A nanobody against a DUF4240 domain-containing protein from Sebaldella

The surface covered by this nanobody ran from a short stretch of helix, through a loop rich in acidic residues, onto neighbouring strands. It offered exposed aromatic rings, carboxylates and open backbone groups. The structures described here were modelled, and every effect on binding was a computed judgement of the predicted interface, with nothing measured.

Target sequence: MKRQSWTEFRKNIEKVIKEFGLSDKLKSVNITQIENIDRKFMQSFVEGGKQSAKFYGWIWEYLKDEISWGKHSPDYKKTSEIIRYTAGSTDEDLYIIFTQTYREKEKFWYYEGRTDAMITVIEETPGIDEFYIFDKKFTWLLGQNHHDVIFATGNEKTERLKKGFEIYG

Starting nanobody: QVKLEESGGGLVQAGRSLRLSCAASEHLSNFQIMGWFRQAPGKERESVAVILIAIDFTSYADSVKGRFTISRDNAKKTLYLQMNSLKPEDTAVYYCAARRATGSGGRSWGQGTQVTVSS

Structure prediction before any mutation:
Amino acid sequence: MKRQSWTEFRKNIEKVIKEFGLSDKLKSVNITQIENIDRKFMQSFVEGGKQSAKFYGWIWEYLKDEISWGKHSPDYKKTSEIIRYTAGSTDEDLYIIFTQTYREKEKFWYYEGRTDAMITVIEETPGIDEFYIFDKKFTWLLGQNHHDVIFATGNEKTERLKKGFEIYG
Amino acid sequence: QVKLEESGGGLVQAGRSLRLSCAASEHLSNFQIMGWFRQAPGKERESVAVILIAIDFTSYADSVKGRFTISRDNAKKTLYLQMNSLKPEDTAVYYCAARRATGSGGRSWGQGTQVTVSS
């Protein structure tokens, strides 16, 4: 179990939220709910649950069900457009996991809020190299791994990701 | 149902090269992800190299990056791992693994092939 003090990475996320006026649009998940959300995330999206991810590599290597993958040329602006298109609705409250994979291995920082605020944090925060966006009913997942591969599973998100790459990729 | 058959393991001196092969029982386009994994005695199994078939994207563990290359031959239904500049710490049983793009199966594994690197 990781210690509770904030790391530099975590402080950077909070700094961006404050500086861009996002506090009413994106906030850290209540600490009493993290274990439950983490368990449901792993059960819903990860083949073999948390045990497989712990022993075999990166979570994105073990995503369940049909997955769409995409990678564009190194053009950072395309990532935000593809994420926005694939997620769709801007009014839905979602979960996001932020990570800094090699600096903070296996440390997941859970936030909740709106997609537009999530994109701003992804764009402006140093060190975010992997993230997972998912709905609060755990039916779909959209993320980017630390190799800039974007992936989606669940509901219409796999088809939306394919179309997003056709439009913006 | 999916059969994966590794070959090419053996005993090799440090600094030398070895190529592993994994013959699949069906077309590689049927898989969404394939890869090589390894397990040394007394250690956890770890991912070595993976390929996302639909986008032909490859990723490597840090410990092998620059030394190992994953590749495939679709006509031969075969996945390869070229292992250059081998080190004693690369000693392990190497497994090929694959998961179909559609359908309900989980990940399929080969039986493994031993690679032993002597100093």
């Amino acid at each position: 179990m990781k210690r509770q003090s904030w790391t530099e990475f975590r402080k950077n996320i909070e700094k961006v939220i404050k500086e861009f006026g996002l506090s009413d649009k994106l906030k850290s998940v209540n600490i009493t709910q993290i274990e439950n959300i983490d368990r449901k995330f792993m059960q819903s999206f990860v083949e073999g649950g948390k045990q497989s991810a712990k022993f075999y590599g990166w979570i994105w290597e073990y995503l369940k069900d049909e997955i769409s993958w995409g990678k564009h040329s190194p053009d950072y602006k395309k990532t935000s457009e593809i994420i926005r298109y694939t997620a769709g609705s801007t009014d839905e409250d979602l979960y996001i996991i932020f990570t800094q994979t090699y600096r903070e291995k296996e440390k997941f920082w859970y936030y909740e809020g709106r997609t537009d605020a999530m994109i701003t944090v992804i764009e402006e925060t140093p060190g975010i190299d992997e993230f997972y966006i998912f709905d609060k009913k755990f039916t779909w997942l959209l993320g980017q791994n630390h190799h800039d591969v974007i992936f989606a599973t669940g509901n219409e998100k796999t088809e939306r990701l394919k179309k997003g790459f056709e439009i913006y990729g | 149902q999916v059969k994966l058959e590794e070959s090419g393991g053996g005993l090799v001196q440090a600094g030398r090269s070895l190529r592993l092969s994994c013959a699949a029982s069906e077309h590689l386009s049927n898989f969404q992800i394939m890869g090589w994994f390894r397990q040394a005695p007394g250690k956890e199994r770890e991912s070595v190299a993976v390929i996302l078939i639909a986008i032909d994207f490859t990723s490597y563990a840090d410990s092998v990056k620059g030394r190992f290359t994953i590749s495939r031959d679709n006509a031969k239904k075969t996945l390869y791992l070229q292992m250059n500049s081998l080190k004693p710490e690369d000693t392990a049983v190497y497994y090929c693994a694959a998961r179909r793009a559609t359908g309900s199966g989980g990940r399929s594994w080969g039986q493994g092939t031993q690679v032993t690197v002597s100093s």

Residues are numbered sequentially along each chain, without an antibody numbering scheme. At the start, the binder's CDR2 residues L52, I55 and F57 covered the target's W69, G70, K71 and V149, while binder S59 hydrogen-bonded to target H147. Q32 in CDR1, with R99 and R107 in CDR3, bonded to the target backbone between E61 and I67, and framework S47 bonded to target E61. Each design was built on, and compared with, the best so far, called the parent.

The first design, A101L/R107Y in CDR3, was predicted to strengthen binding and became the parent. Like the arginine, Y107 bonded to the backbone of target E61 and lay against Y62, although the bond from the binder backbone to target E47 disappeared. Position 101 only grazed target E66 either way. Elsewhere, binder I33 reached target W69 and binder L52 reached V149. An aromatic neighbour plausibly suited Y62, but the two mutations could not be credited separately.

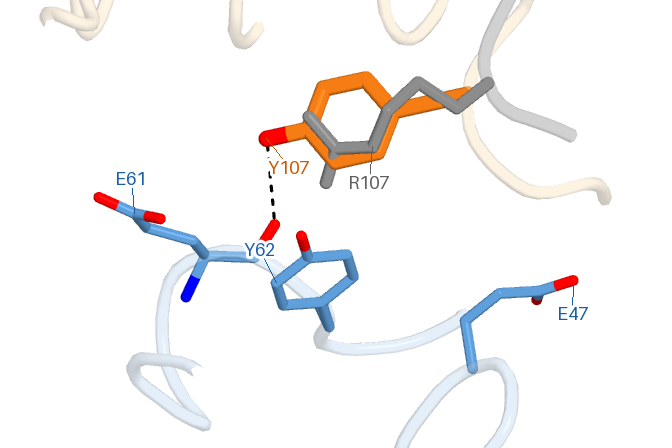
R107Y beside E47, E61 and Y62, with the old side chain gray, the new one orange and the target's residues blue. The close-ups each come from a single predicted structure, whose polar contacts are dashed; the text follows the consensus of the predictions, so the two can differ.

With S59A/L101F, predicted affinity fell sharply. Alanine in CDR2 still touched target H147 but had no hydroxyl to bond with it, while F101 merely brushed target D65 and E66. Binder E44 and I55 also lost contact with target Y56 and G70, respectively. The missing hydrogen bond was a reasonable suspect, as was a large hydrophobic ring beside an acidic loop.

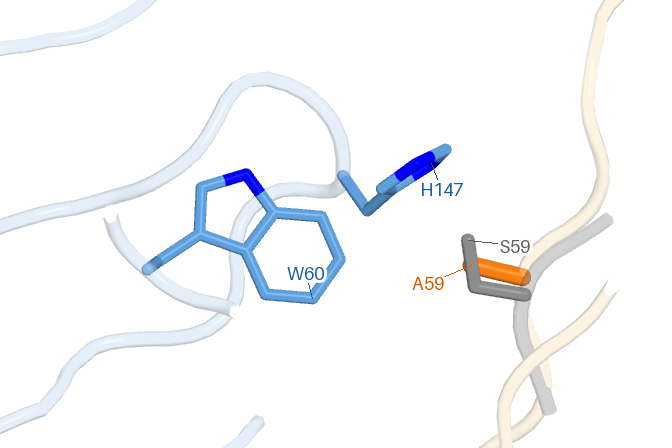
S59A with target W60 and H147.

I55P/S59H, both in CDR2, was inferior by the score. H59 bonded to target W58 and H147 and leaned on W60, and P55 kept W69 and G70 while exchanging V149 for K71. However, binder Q32 lost its hold on target D65 and I67, and binder L52 left V149. The local gains apparently did not cover these losses, and proline may also have constrained the loop.

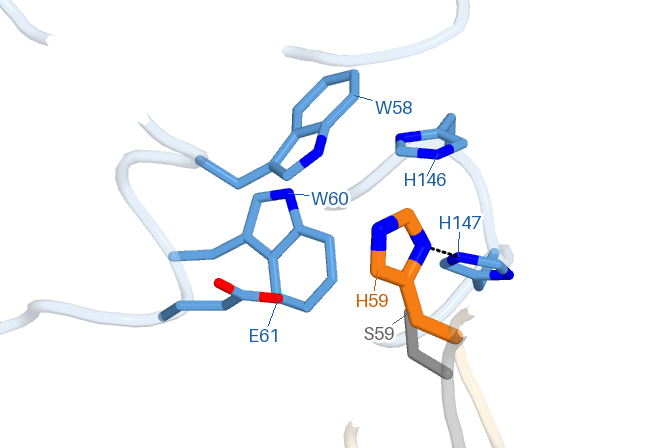
S59H among target W58, W60, E61, H146 and H147.

G106R in CDR3 was predicted to be strongly deleterious. The glycine had only skimmed target E47, so an arginine might have seemed a natural partner for that carboxylate, yet the complex could no longer be placed reliably. No contacts were available to explain this; the loop may have needed glycine's small size or backbone freedom.

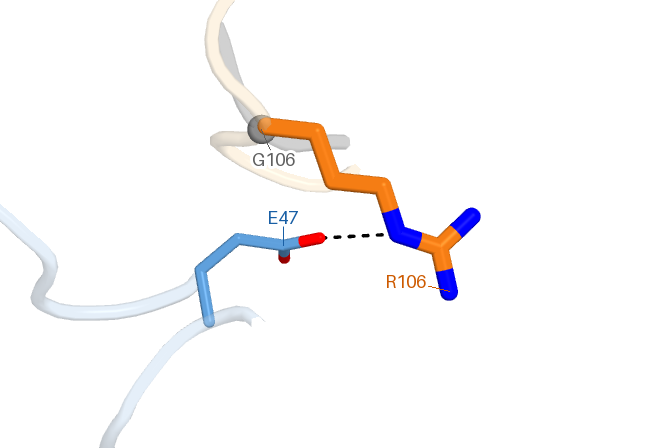
G106R near target E47.

Predicted affinity rose with L28I/R99K, which became the parent. Position 28 in CDR1 had no consistent target contact before or after. In CDR3, K99 kept the arginine's bond to the backbone of target L63 but dropped the one to D65, and binder S59 no longer packed against target H147. These contacts did not account for the improvement, and either mutation could have been responsible.

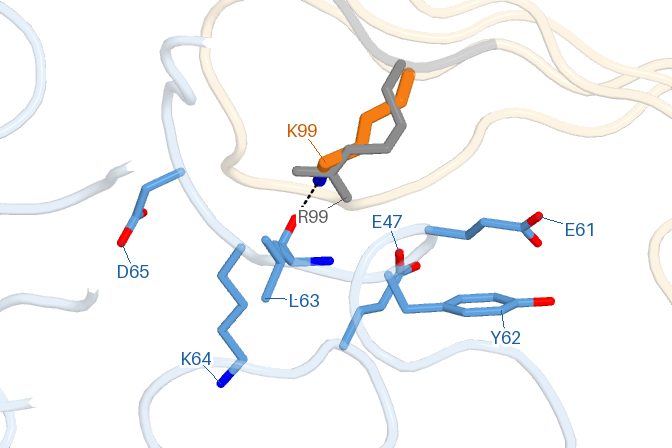
R99K with target E47 and the stretch from E61 to D65.

L52F/Y107K was far inferior by the score. In the parent, binder L52 had rested on target W69 and binder Y107 had engaged E61 and Y62; after mutation, no dependable binding geometry emerged. Phenylalanine may have crowded the tryptophan, or lysine may have been a poor substitute for a ring beside Y62, but the cause remained unresolved.

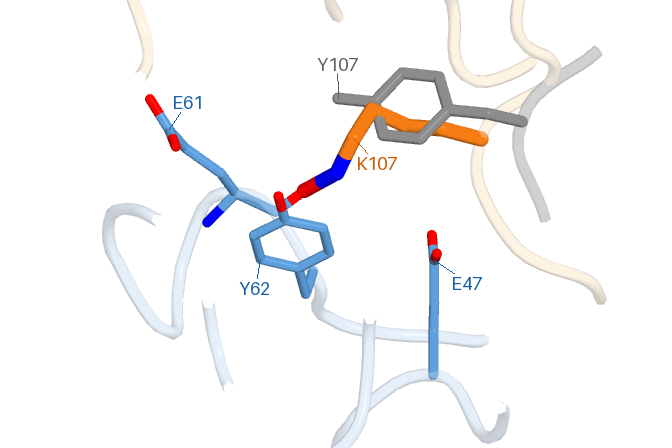
Y107K with target E47, E61 and Y62.

L52I/Y107R was predicted to weaken binding greatly. I52 retained target W69 and added W60. The restored R107 formed a salt bridge with target E47 and kept the E61 backbone bond, but did not cover Y62, which binder F37 now touched. Binder K99 shifted from target L63 to D65, and binder F57 lost K71. The salt bridge was evidently insufficient to offset some cost of this pair, perhaps the lost tyrosine ring or the altered branching at 52.

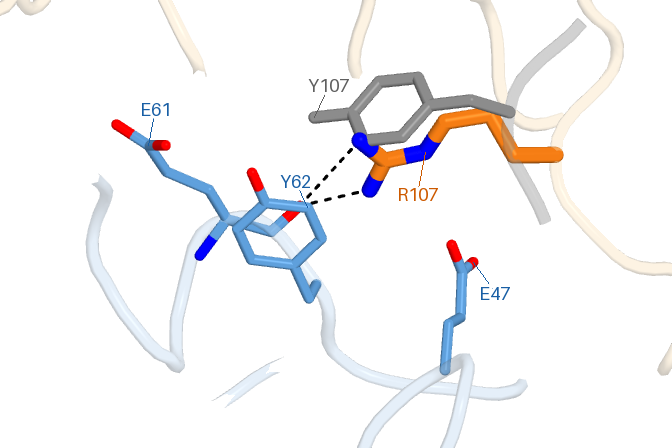
Y107R with target E47, E61 and Y62.

Q32G/L101F brought a large drop in predicted affinity. The CDR1 glutamine had bonded to the backbone of target D65 and I67 and rested against I67, whereas glycine only grazed W69. Binder I33 lost W69 as well. F101 made glancing contacts along target D65 to I67 and with K162. Removing the glutamine was a plausible cause, though L101F had now featured in two poorly scored designs.

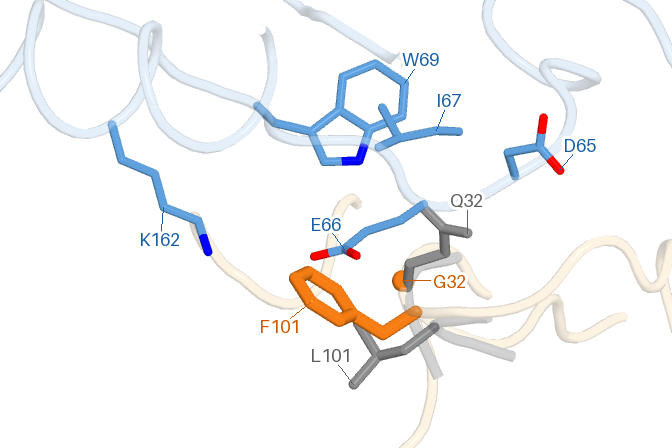
Q32G/L101F with target D65, E66, I67, W69 and K162.

The CDR3 pair G103N/G105L was also predicted to be highly deleterious. G103 had lightly touched target D65 and E66, and G105 had done the same with E47. Neither replacement held a stable contact, although binder F37 gained target Y62. So little direct contact was lost that a change in loop conformation seemed the likelier explanation.

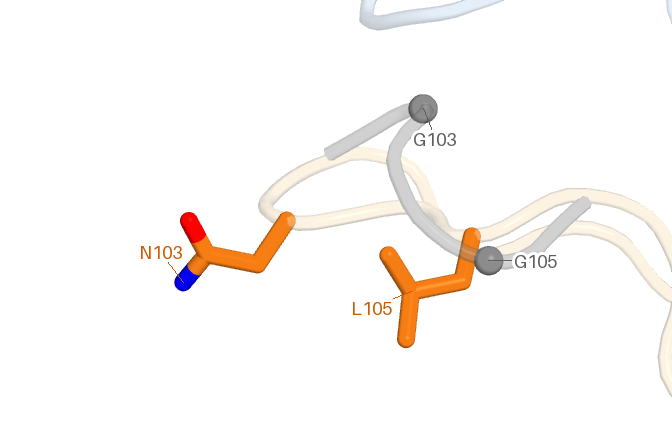
G103N/G105L, with the old binder laid onto the new pose and no target residue close enough to draw.

G105L alone lowered predicted affinity steeply. Leucine skimmed target E47 just as glycine had, so the contacts offered no explanation. This design did show that the leucine was enough to cause a large predicted loss without G103N, suggesting that CDR3 relied on a small, flexible residue here.

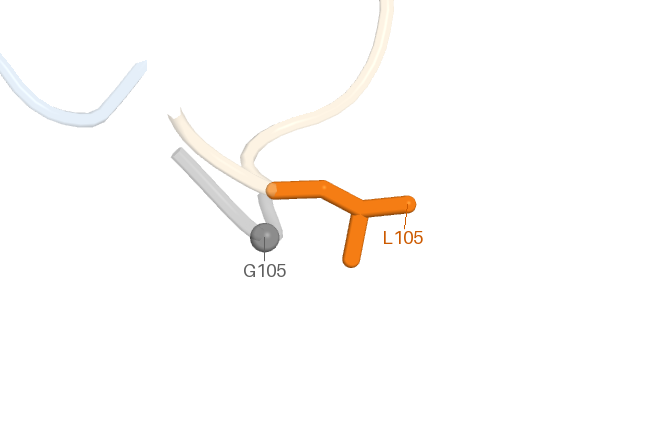
G105L, with no target residue close enough to draw.

G105L/Y107D scored far below the parent too. This time L105 lay against target Y62 and bonded through its backbone to E47, while D107 gave up the tyrosine's contacts with E61 and Y62. Binder Q32, S59 and K99 lost their bonds to target D65, H147 and L63, respectively, despite some new packing elsewhere. Aspartate was probably ill suited to this acidic neighbourhood, but G105L was already costly by itself.

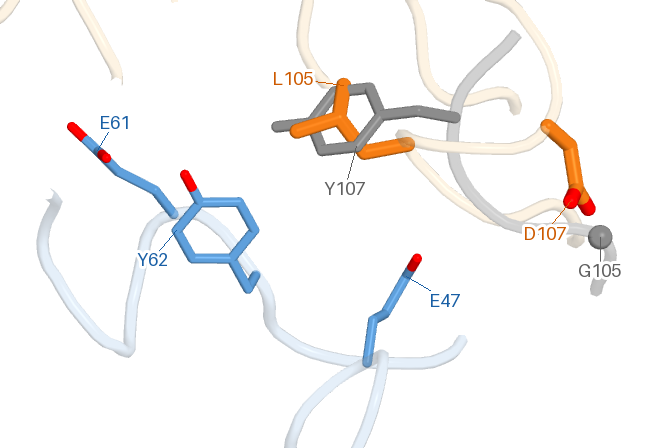
G105L/Y107D with target E47, E61 and Y62, the old binder laid onto the new pose.

For I33L/F57Y, the prediction was much weaker binding. Binder I33 in CDR1 had sat against target E61 and W69, and binder F57 in CDR2 against K71, H147 and V149. Although both mutations were conservative, the new complex had no trustworthy pose. A close fit at one or both positions may have left little tolerance for different branching or an added hydroxyl.

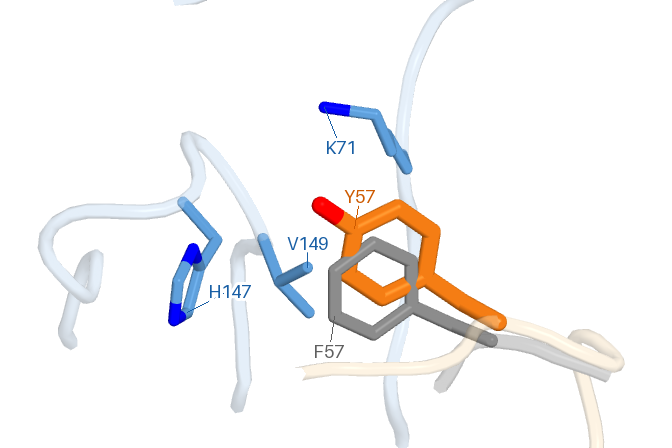
F57Y with target K71, H147 and V149.

S59Y was predicted to be beneficial and was carried forward as the parent. Serine had offered a hydrogen bond to target H147. Tyrosine instead laid its ring against W60, E61 and H147 and bonded to E61, while binder V50 lost its contact with that glutamate. As this was a single mutation, the gain belonged to Y59, probably because it combined broad packing with a polar tip that could reach the helix.

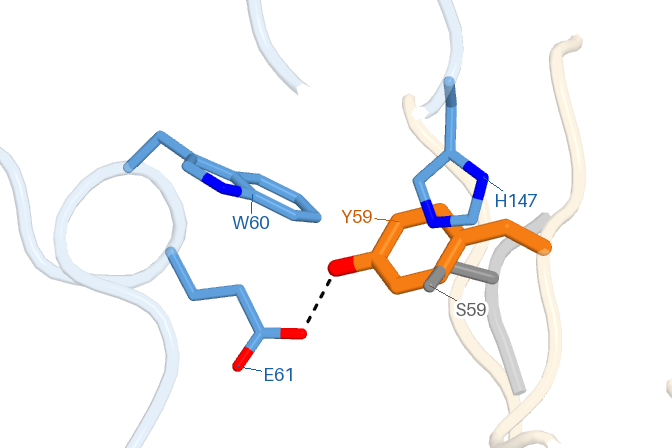
S59Y with target W60, E61 and H147.

L52Y/Y59F sent predicted affinity far down. Y52 preserved the leucine's contacts with target W69 and V149 and added hydrogen bonds to N145 and H147. F59, lacking the hydroxyl, lost both the E61 bond and the packing against W60 and E61, retaining only H147. This supported a role for the hydroxyl in seating the ring, although the extra bulk at 52 could also have contributed.

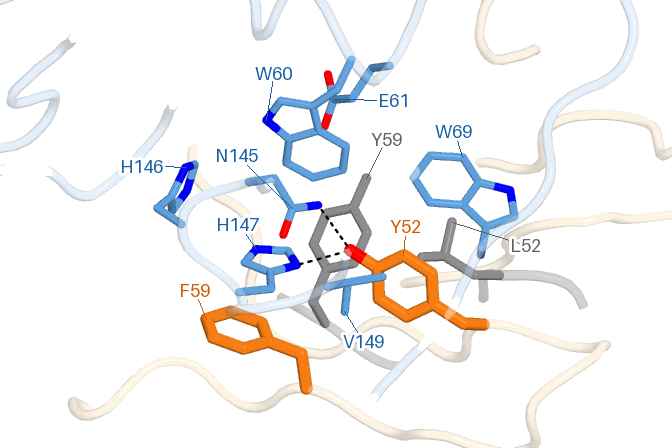
L52Y/Y59F with target W60, E61, W69, N145, H146, H147 and V149.

F57I/L101M was predicted to be markedly deleterious. Where phenylalanine had spread across target K71, H147 and V149, isoleucine only brushed K71 and V149. M101, like leucine, remained at the fringe of target E66. The lost aromatic surface was the more apparent cause, though it was not tested alone.

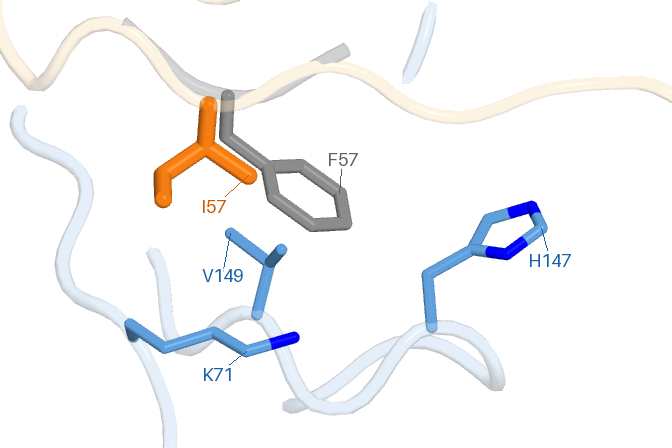
F57I with target K71, H147 and V149.

The best design overall therefore carried L28I/S59Y/R99K/A101L/R107Y. It was far superior to the start by the score, and its interface was predicted with confidence.

Final nanobody: QVKLEESGGGLVQAGRSLRLSCAASEHISNFQIMGWFRQAPGKERESVAVILIAIDFTYYADSVKGRFTISRDNAKKTLYLQMNSLKPEDTAVYYCAAKRLTGSGGYSWGQGTQVTVSS

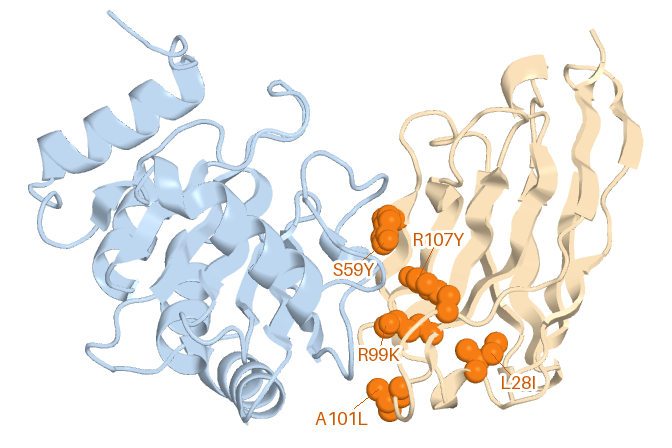
The whole final complex, with the target pale blue, the binder pale orange and the side chains that differ from the start as orange spheres.

Taken together, the predictions favored a binder that covered this target's exposed rings while supplying well-placed hydrogen bonds. The clearest preference was for tyrosine at binder 59, spanning target W60, E61 and H147. Tyrosine at 107, against Y62 and the E61 backbone, was favored too, though never changed alone. On the strands, the best design kept aliphatic I33, L52 and I55 around target W69, and an aromatic F57 over K71, H147 and V149. Binder Q32 against target I67, K99 bonded to the L63 backbone, and framework S47 bonded to E61 completed the core of the site.

The predictions most directly disfavored leucine in place of binder G105 and arginine in place of G106, despite how little those glycines touched the target. On evidence from paired mutations, they also argued against aromatics at 52 or 101, charged residues at 107, and replacing Q32 or F57. An extra salt bridge or hydrogen bond did not ensure better predicted binding when existing contacts were lost alongside it.